Designing a minibinder against an actinomycete barstar domain

The target is a barstar (barnase inhibitor) domain-containing protein from Actinomycetes, and the sequence used here may be just one domain of it. The site is an acid-rich surface of helices and loops, approached by a helical minibinder of 70 residues. All structures and effects described here are model predictions, and none has been tested by experiment.

Target sequence: MIDFTSPGGPWVHEVEQATVNQLLAPIESADGMVTRFDGRRMRTLDALFQEYVREFMLPEYFGWNWPAFDECMTDLEWMPAKRYLTIVDHAGEVLKEDLGELPTYLRQMEDIGRHWSRAFALGPDWGGGEVPYHTVLVRAD

Starting binder: MLREIARRGMREIRRSGDPLEAFRRIRRRLRRLYRDSGGEADNMSPEEFREFLNAFDRGYEAVLRARRRR

Folding the sequences together gives this model.
């Protein structure tokens, strides 16, 4: 059973559509930030970054590269939450037009989740605890 | 000030046992110092700062490539 309130890994999950429907009620009642993407809008790397920029309000000087993405997504001080959950519908469409980048995306989201599992949400100087950040890739029926 | 922090930071990244952690920490420091300066640090426009960070990011990628070749 997947527990998205746990900070521990694994942090990237592939699930069937029926499974995500079973998970939605607990997710909606959870205290945290839930972000839902449509994989059909994420077929290129630039399009994927655009979706993250929009939903996570990445800063103006975001550099549209993987190191910049990693650093911003492991900070999120402008969007603090006790938990983060990202759901990507139609996951088979993600980076379909840039397939060489897909392994990097999966590794990035795993590494980001690992970071949050050991980080303080408000930074090391403010205290806090381990923060769950999971990414759920939903296969279309 | 940002340029000096980036140069020293890149040296730290090159020698680090955990380059990813070092990169995150140093890059975050650069970004927050620029933001806290109201966008005036080292007399950089937001566009110039984005290019500054992109160069720092490319430097980090070069460190990773060099480690793989050894």
């Amino acid at each position: 059973m997947i527990d998205f309130t746990s900070p521990g890994g694994p942090w990237v999950h592939e699930v069937e559509q029926a499974t995500v429907n079973q998970l939605l009620a607990p997710i909606e009642s959870a205290d945290g930030m839930v972000t839902r993407f449509d994989g059909r809008r994420m077929r290129t790397l630039d399009a994927l970054f655009q979706e993250y920029v929009r939903e996570f309000m990445l800063p103006e000087y975001f550099g549209w590269n993987w190191p910049a993405f990693d650093e911003c997504m492991t900070d999120l001080e402008w969007m603090p939450a006790k938990r983060y959950l990202t759901i990507v519908d139609h996951a088979g469409e993600v980076l379909k037009e840039d397939l060489g980048e897909l392994p990097t995306y999966l590794r990035q989201m795993e590494d980001i989740g690992r970071h949050w599992s050991r980080a303080f949400a408000l930074g090391p100087d403010w205290g806090g605890g381990e923060v769950p950040y999971h990414t759920v890739l939903v296969r279309a029926d | 000030m940002l340029r000096e922090i980036a140069r020293r930071g890149m040296r730290e990244i090159r020698r680090s046992g955990d380059p990813l952690e070092a990169f995150r920490r140093i890059r975050r420091r650069l970004r927050r110092l620029y933001r806290d300066s109201g966008g005036e640090a080292d007399n950089m426009s937001p566009e110039e700062f984005r290019e500054f960070l992109n160069a720092f990011d490319r430097g980090y990628e070069a460190v990773l490539r060099a480690r793989r070749r050894r």

The target's helices contribute the acids D70, E71, D75 and D111, along with P67, A68, T74 and H115. Its loops add E60, Y61, F62, N65 and E77. The binder meets this surface with its second and third helices. Each candidate is made from, and compared with, the best design so far, called the template. Edits always name binder residues.

The first candidate carries R28D. In the binder's second helix, R28 forms salt bridges with target E71 and D75 and hydrogen bonds with T74 and the E71 backbone. Predicted binding deteriorates sharply relative to the template. The model finds no reliable placement for the binder, probably because aspartate is too short to replace those bonds and brings negative charge among acids.

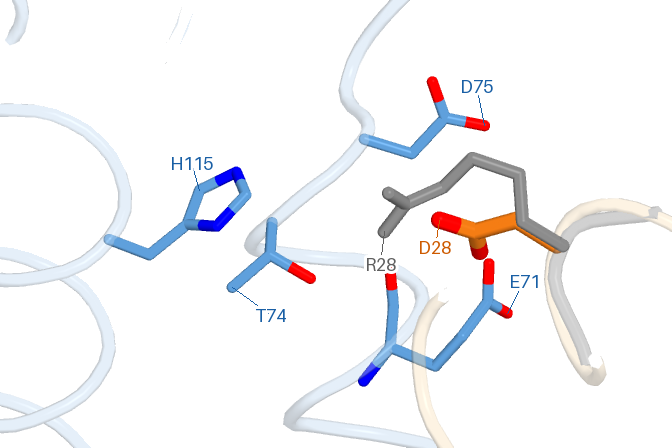
R28D, overlaid on the template's pose, near target E71, T74, D75 and H115, with the old side chain gray, the new one orange and target residues blue. The close-ups each come from a single predicted structure, whose polar contacts are dashed; only those that persist from model to model count as bonds in the text.

Next comes I26V, also in the second helix, where the isoleucine has no steady contact with the target. On this prediction, the edit makes binding little different. Valine makes no steady contact either, and binder R24 loses its touch on target H115 at no evident cost. Trimming a side chain outside the interface seems tolerable here, and the template stays.

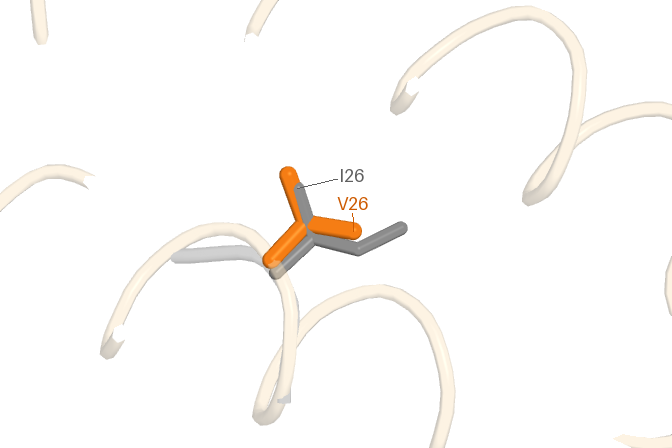
I26V, with no target residue close enough to be drawn.

R27K and E61K are tried together. R27 lies against target A68 and E71 and forms a salt bridge with the latter, while E61, in the third helix, rests on target P67. With both introduced, computed affinity falls steeply, and no dependable complex emerges. Lysine keeps arginine's charge but lacks its flat, hydrogen-bonding guanidinium group. That may matter, though the charge reversal at 61 could equally be responsible.

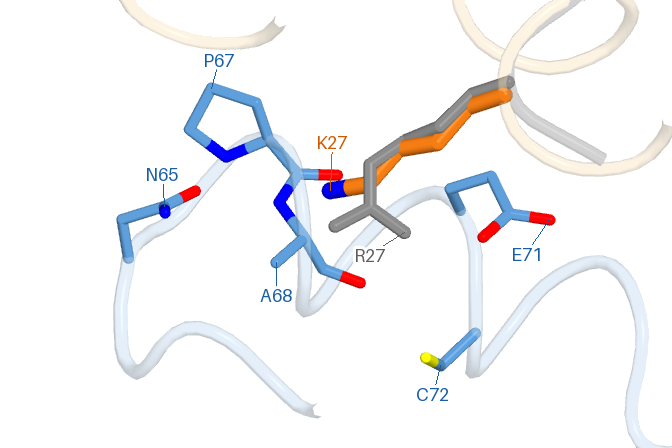
R27K, overlaid on the template's pose, near target N65, P67, A68, E71 and C72.

L53F changes a third-helix leucine that only grazes target Y61. It would seem from the model that this edit leaves affinity far lower. The binder's position becomes uncertain. A rigid ring may crowd Y61 or the binder's own helices, but so light an original contact does little to explain the loss.

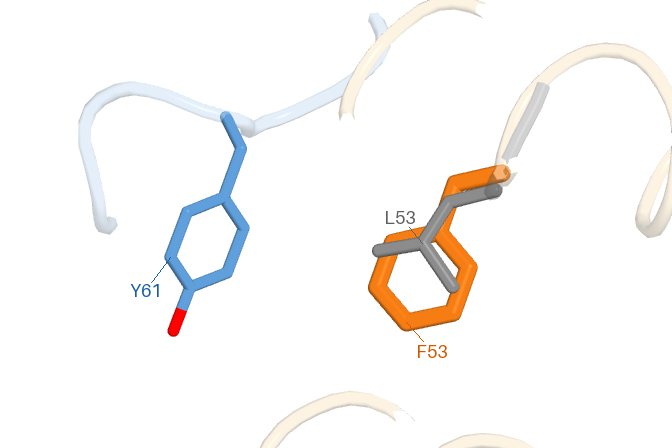
L53F beside target Y61.

In D57R, the third helix gives up an aspartate that hydrogen bonds to target N65 and lies against both N65 and P67. The edit appears strongly detrimental to predicted binding, and the model cannot settle on a docked arrangement. Although the target is acidic overall, this patch is uncharged. A short hydrogen-bond acceptor probably fits it better than a long cation.

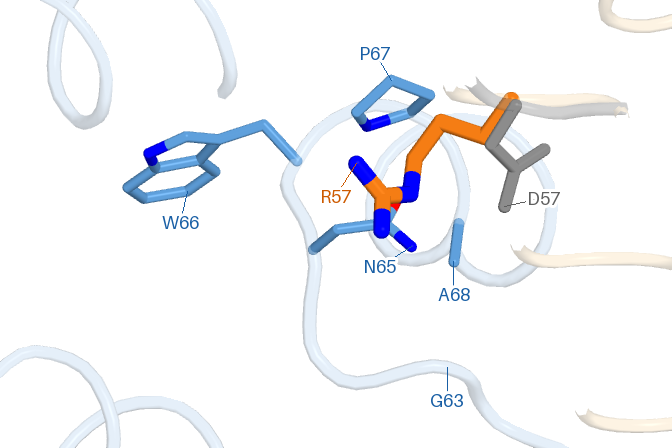
D57R, overlaid on the template's pose, near target G63, N65, W66, P67 and A68.

E61R returns to the glutamate resting on target P67, this time changing it alone. The thing to note is that modelled binding goes down a long way, with no trustworthy placement. Both candidates with a positive residue here have now fared badly. The contact with proline does not explain why, though glutamate may help balance the charge of an arginine-rich binder.

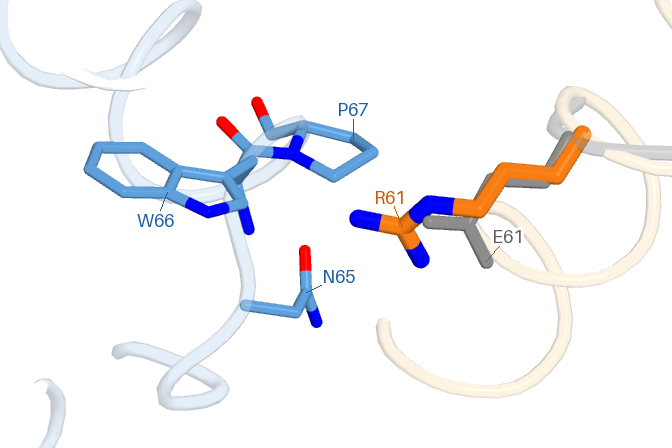
E61R, overlaid on the template's pose, near target N65, W66 and P67.

The next candidate combines R24S and F49N. R24, in the second helix, forms a salt bridge with target D70 and touches T74 and H115. F49, in the third, leans on target Y61. Against the template, predicted binding deteriorates greatly, and the complex is poorly defined. Losing either the charge pair or the aromatic surface could account for this, and the pairing cannot separate them.

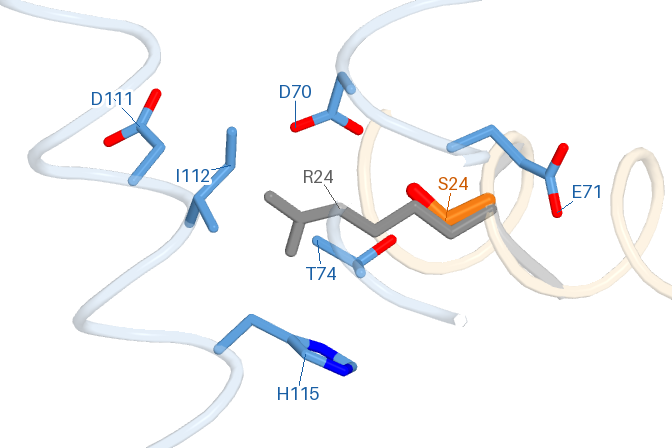
R24S, overlaid on the template's pose, near target D70, E71, T74, D111, I112 and H115.

R24N with R32E replaces second-helix arginines that form salt bridges with target D70 and D75, respectively. On this prediction, the pair makes binding much weaker. No convincing binding mode remains. Asparagine offers D70 no opposite charge and glutamate probably repels D75, so both edits are plausible culprits.

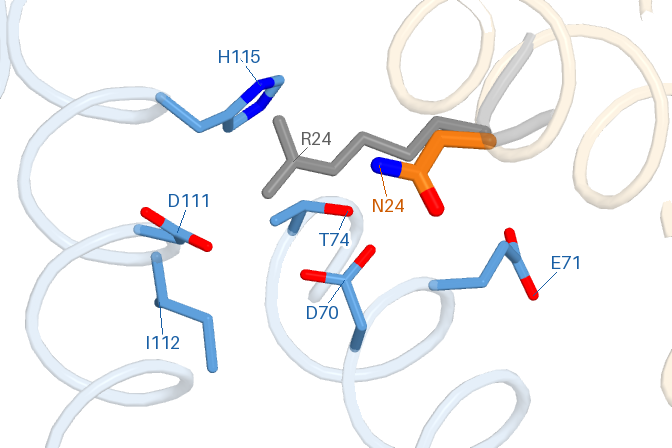
R24N, overlaid on the template's pose, near target D70, E71, T74, D111, I112 and H115.

R28L puts a hydrophobic residue in place of the arginine bonded to target E71, T74 and D75. With leucine introduced, computed affinity drops heavily, and the model cannot place the binder with assurance. Leucine is neutral, so repulsion cannot be the whole story at this position. The likely shared problem with R28D is the loss of arginine's polar network.

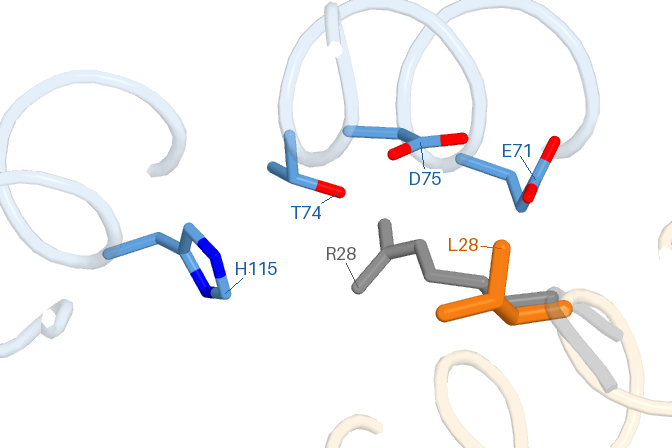
R28L near target E71, T74, D75 and H115.

F23W enlarges the second-helix ring that sits against target P67. The prediction seems to leave affinity much lower, without a well-defined complex. Aromatic rings often pair well with proline, but the space here may accommodate phenylalanine and not the larger indole.

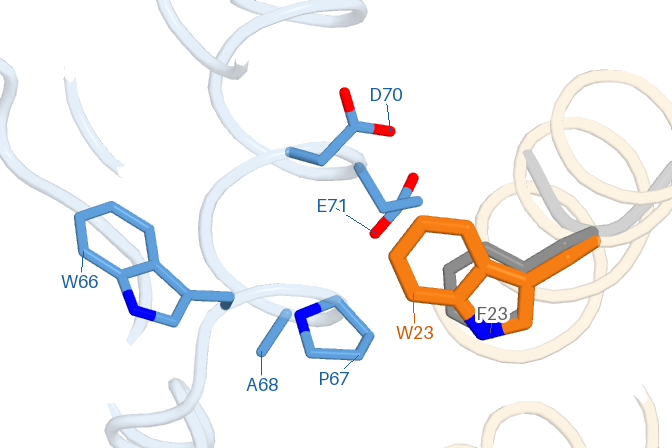
F23W, overlaid on the template's pose, near target W66, P67, A68, D70 and E71.

R24D and R28E reverse the charges that pair with target D70 and with E71 and D75, respectively. The combination appears severely detrimental to modelled binding. No reliable docking is found, as might be expected when acids face acids, although the share of each edit is unknown.

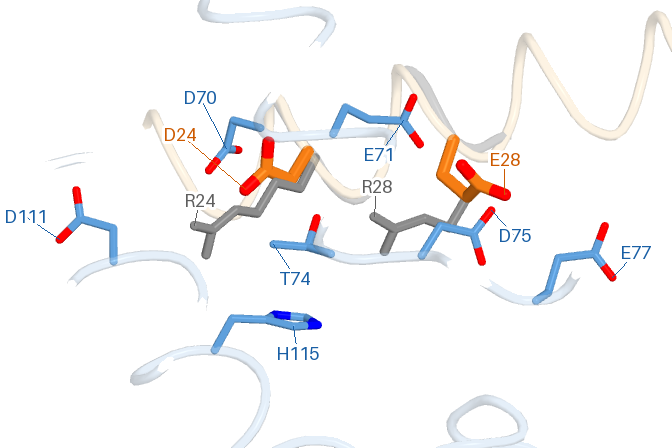
R28E and R24D, overlaid on the template's pose, near target D70, E71, T74, D75, E77, D111 and H115.

P46R replaces a third-helix proline that just brushes target E60 and Y61. Here predicted binding goes down markedly, and the binder has no assured position. One might expect arginine to pair with E60, but a nearby opposite charge does not guarantee a usable geometry. The slight original contacts leave this loss unexplained.

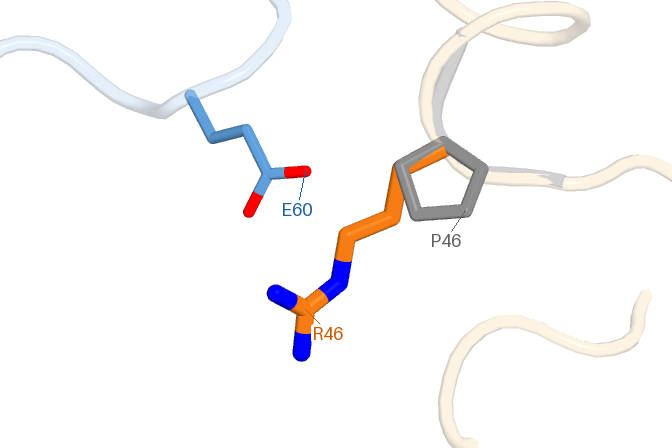
P46R, overlaid on the template's pose, near target E60.

R28K comes with R50E. R28 is the arginine engaging target E71, T74 and D75, and R50, in the third helix, lies along target Y61. Predicted binding deteriorates plainly versus the template, though a complex still forms, in a shifted position. K28 touches E71 and hydrogen bonds to T74 but makes no salt bridge, while E50 hardly reaches Y61.

Elsewhere, binder L20 and R24 pick up contacts with target D111, but R27 draws away from A68 and R31 loses its salt bridge with D75. Lysine may be unable to span the acids as arginine does, though R50E could also contribute.

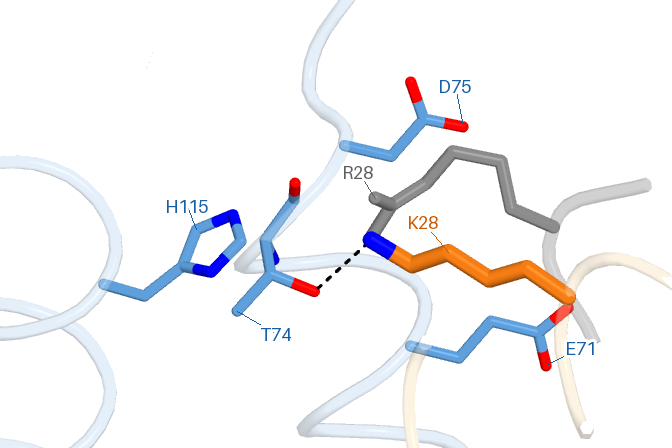
R28K near target E71, T74, D75 and H115.

Another pair is R32Y with P46I. R32 forms a salt bridge with target D75, and P46 skims target E60 and Y61. On this prediction, the edits make binding clearly stronger. Y32 hydrogen bonds to D75, I46 settles against E60 and Y61, and binder R31 gains close contact with target E71. Tyrosine seems to preserve a polar link while isoleucine supplies a compact nonpolar surface that arginine would not. Neither can be credited alone, and both pass into the new template.

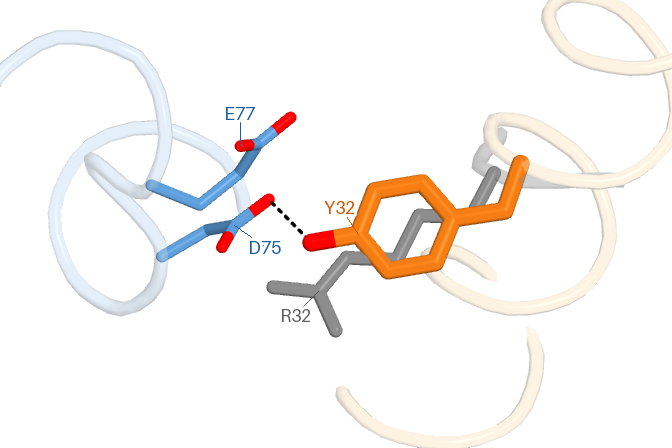
R32Y near target D75 and E77.

L20K changes a second-helix leucine that makes only glancing contact with target D70. With lysine introduced, computed affinity rises clearly. K20 forms a salt bridge with target D111, and binder R27 gains a hydrogen bond to the backbone of target F62. The likely benefit is that a long, flexible cation reaches an acid that leucine could not pair with. The template now includes L20K.

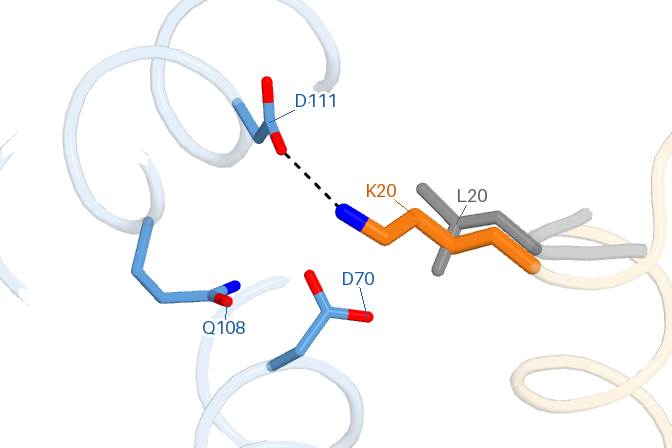
L20K near target D70, Q108 and D111.

Y32N and F49W alter the tyrosine hydrogen bonded to target D75 and the phenylalanine against target Y61. It would seem that they leave predicted affinity far lower. N32 makes no steady contact, while W49 still touches Y61. Binder R31 gains bonds to Y61 and E77 but loses its salt bridge with E71, I46 leaves Y61, and R27 loses its bond to F62. Asparagine is probably too short to reach D75, and tryptophan may displace its neighbors, but their effects cannot be separated.

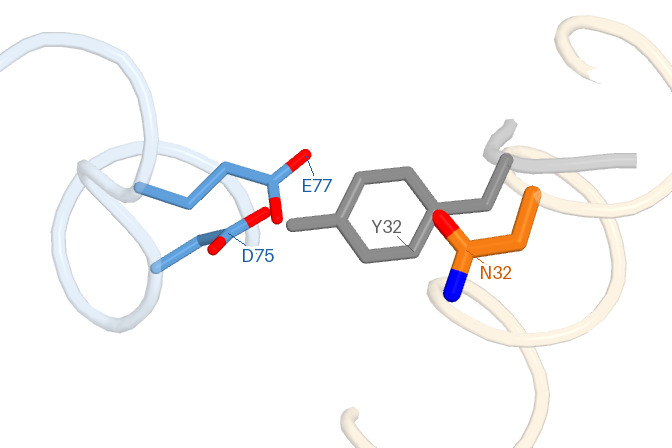
Y32N near target D75 and E77.

R24S and R28S shorten the arginines that form salt bridges with target D70, E71 and D75 and also contact T74. Together they appear highly detrimental to computed binding, leaving no credible docked structure. Serine adds neither bulk nor repulsion, so the loss probably reflects missing reach and charge.

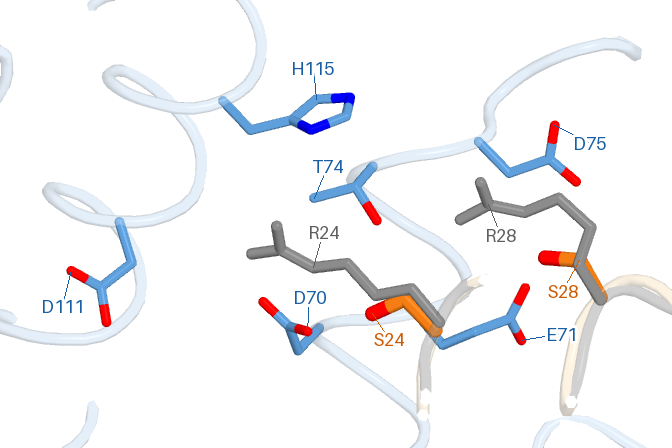
R24S and R28S, overlaid on the template's pose, near target D70, E71, T74, D75, D111 and H115.

R27I is paired with Y60K. In this template R27 bonds to target E71 and the F62 backbone and touches A68, while Y60, in the third helix, rests against target P67. Note that modelled binding goes down substantially, and the binder's placement is unresolved. Isoleucine cannot make arginine's polar bonds and lysine offers proline no ring, so either edit may be responsible.

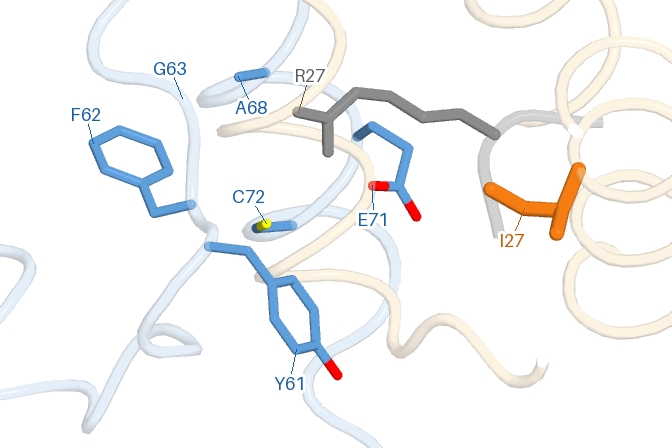
R27I, overlaid on the template's pose, near target Y61, F62, G63, A68, E71 and C72.

The best design overall carries L20K, R32Y and P46I. It is predicted to bind far better than the starting design, and the model is confident of its interface.

Final binder: MLREIARRGMREIRRSGDPKEAFRRIRRRLRYLYRDSGGEADNMSIEEFREFLNAFDRGYEAVLRARRRR

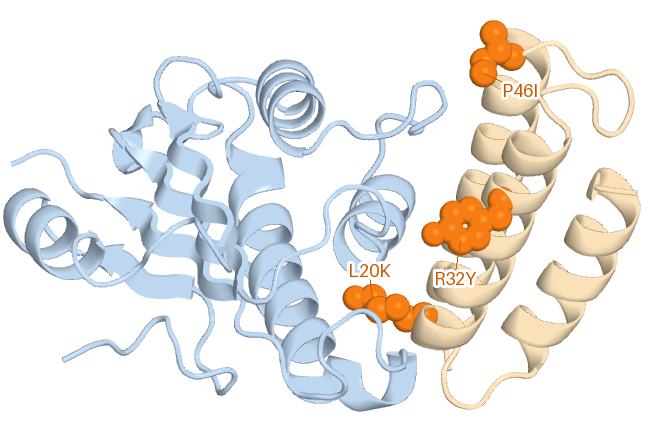
The whole final complex, with the target pale blue, the binder pale orange and side chains that differ from the start as orange spheres.

The predictions favor a second helix that presents long, positive side chains to the target's acids. Binder R28, engaging E71, T74 and D75, has the most direct support, and K20 extends the interface to D111. R24 serves D70 and R27 serves E71 and the F62 backbone, though both were changed only alongside other edits. R31 and R35 add salt bridges but were never varied. Position 32 seems to need a hydrogen-bond donor long enough to reach D75, such as tyrosine.

Around target Y61, the predictions favor closely fitted, largely nonpolar contacts from binder I46, F49 and L53, with R50 alongside. Target P67 is covered by binder F23, Y60 and E61, and target N65 suits the short acceptor D57. The changes to avoid are acidic, short or hydrophobic replacements for the central arginines, bulkier rings at 23 or 53 and possibly 49, and arginine at 46, 57 or 61. On this acidic target, positive charge is predicted to help where it can reach and pair with a particular acid.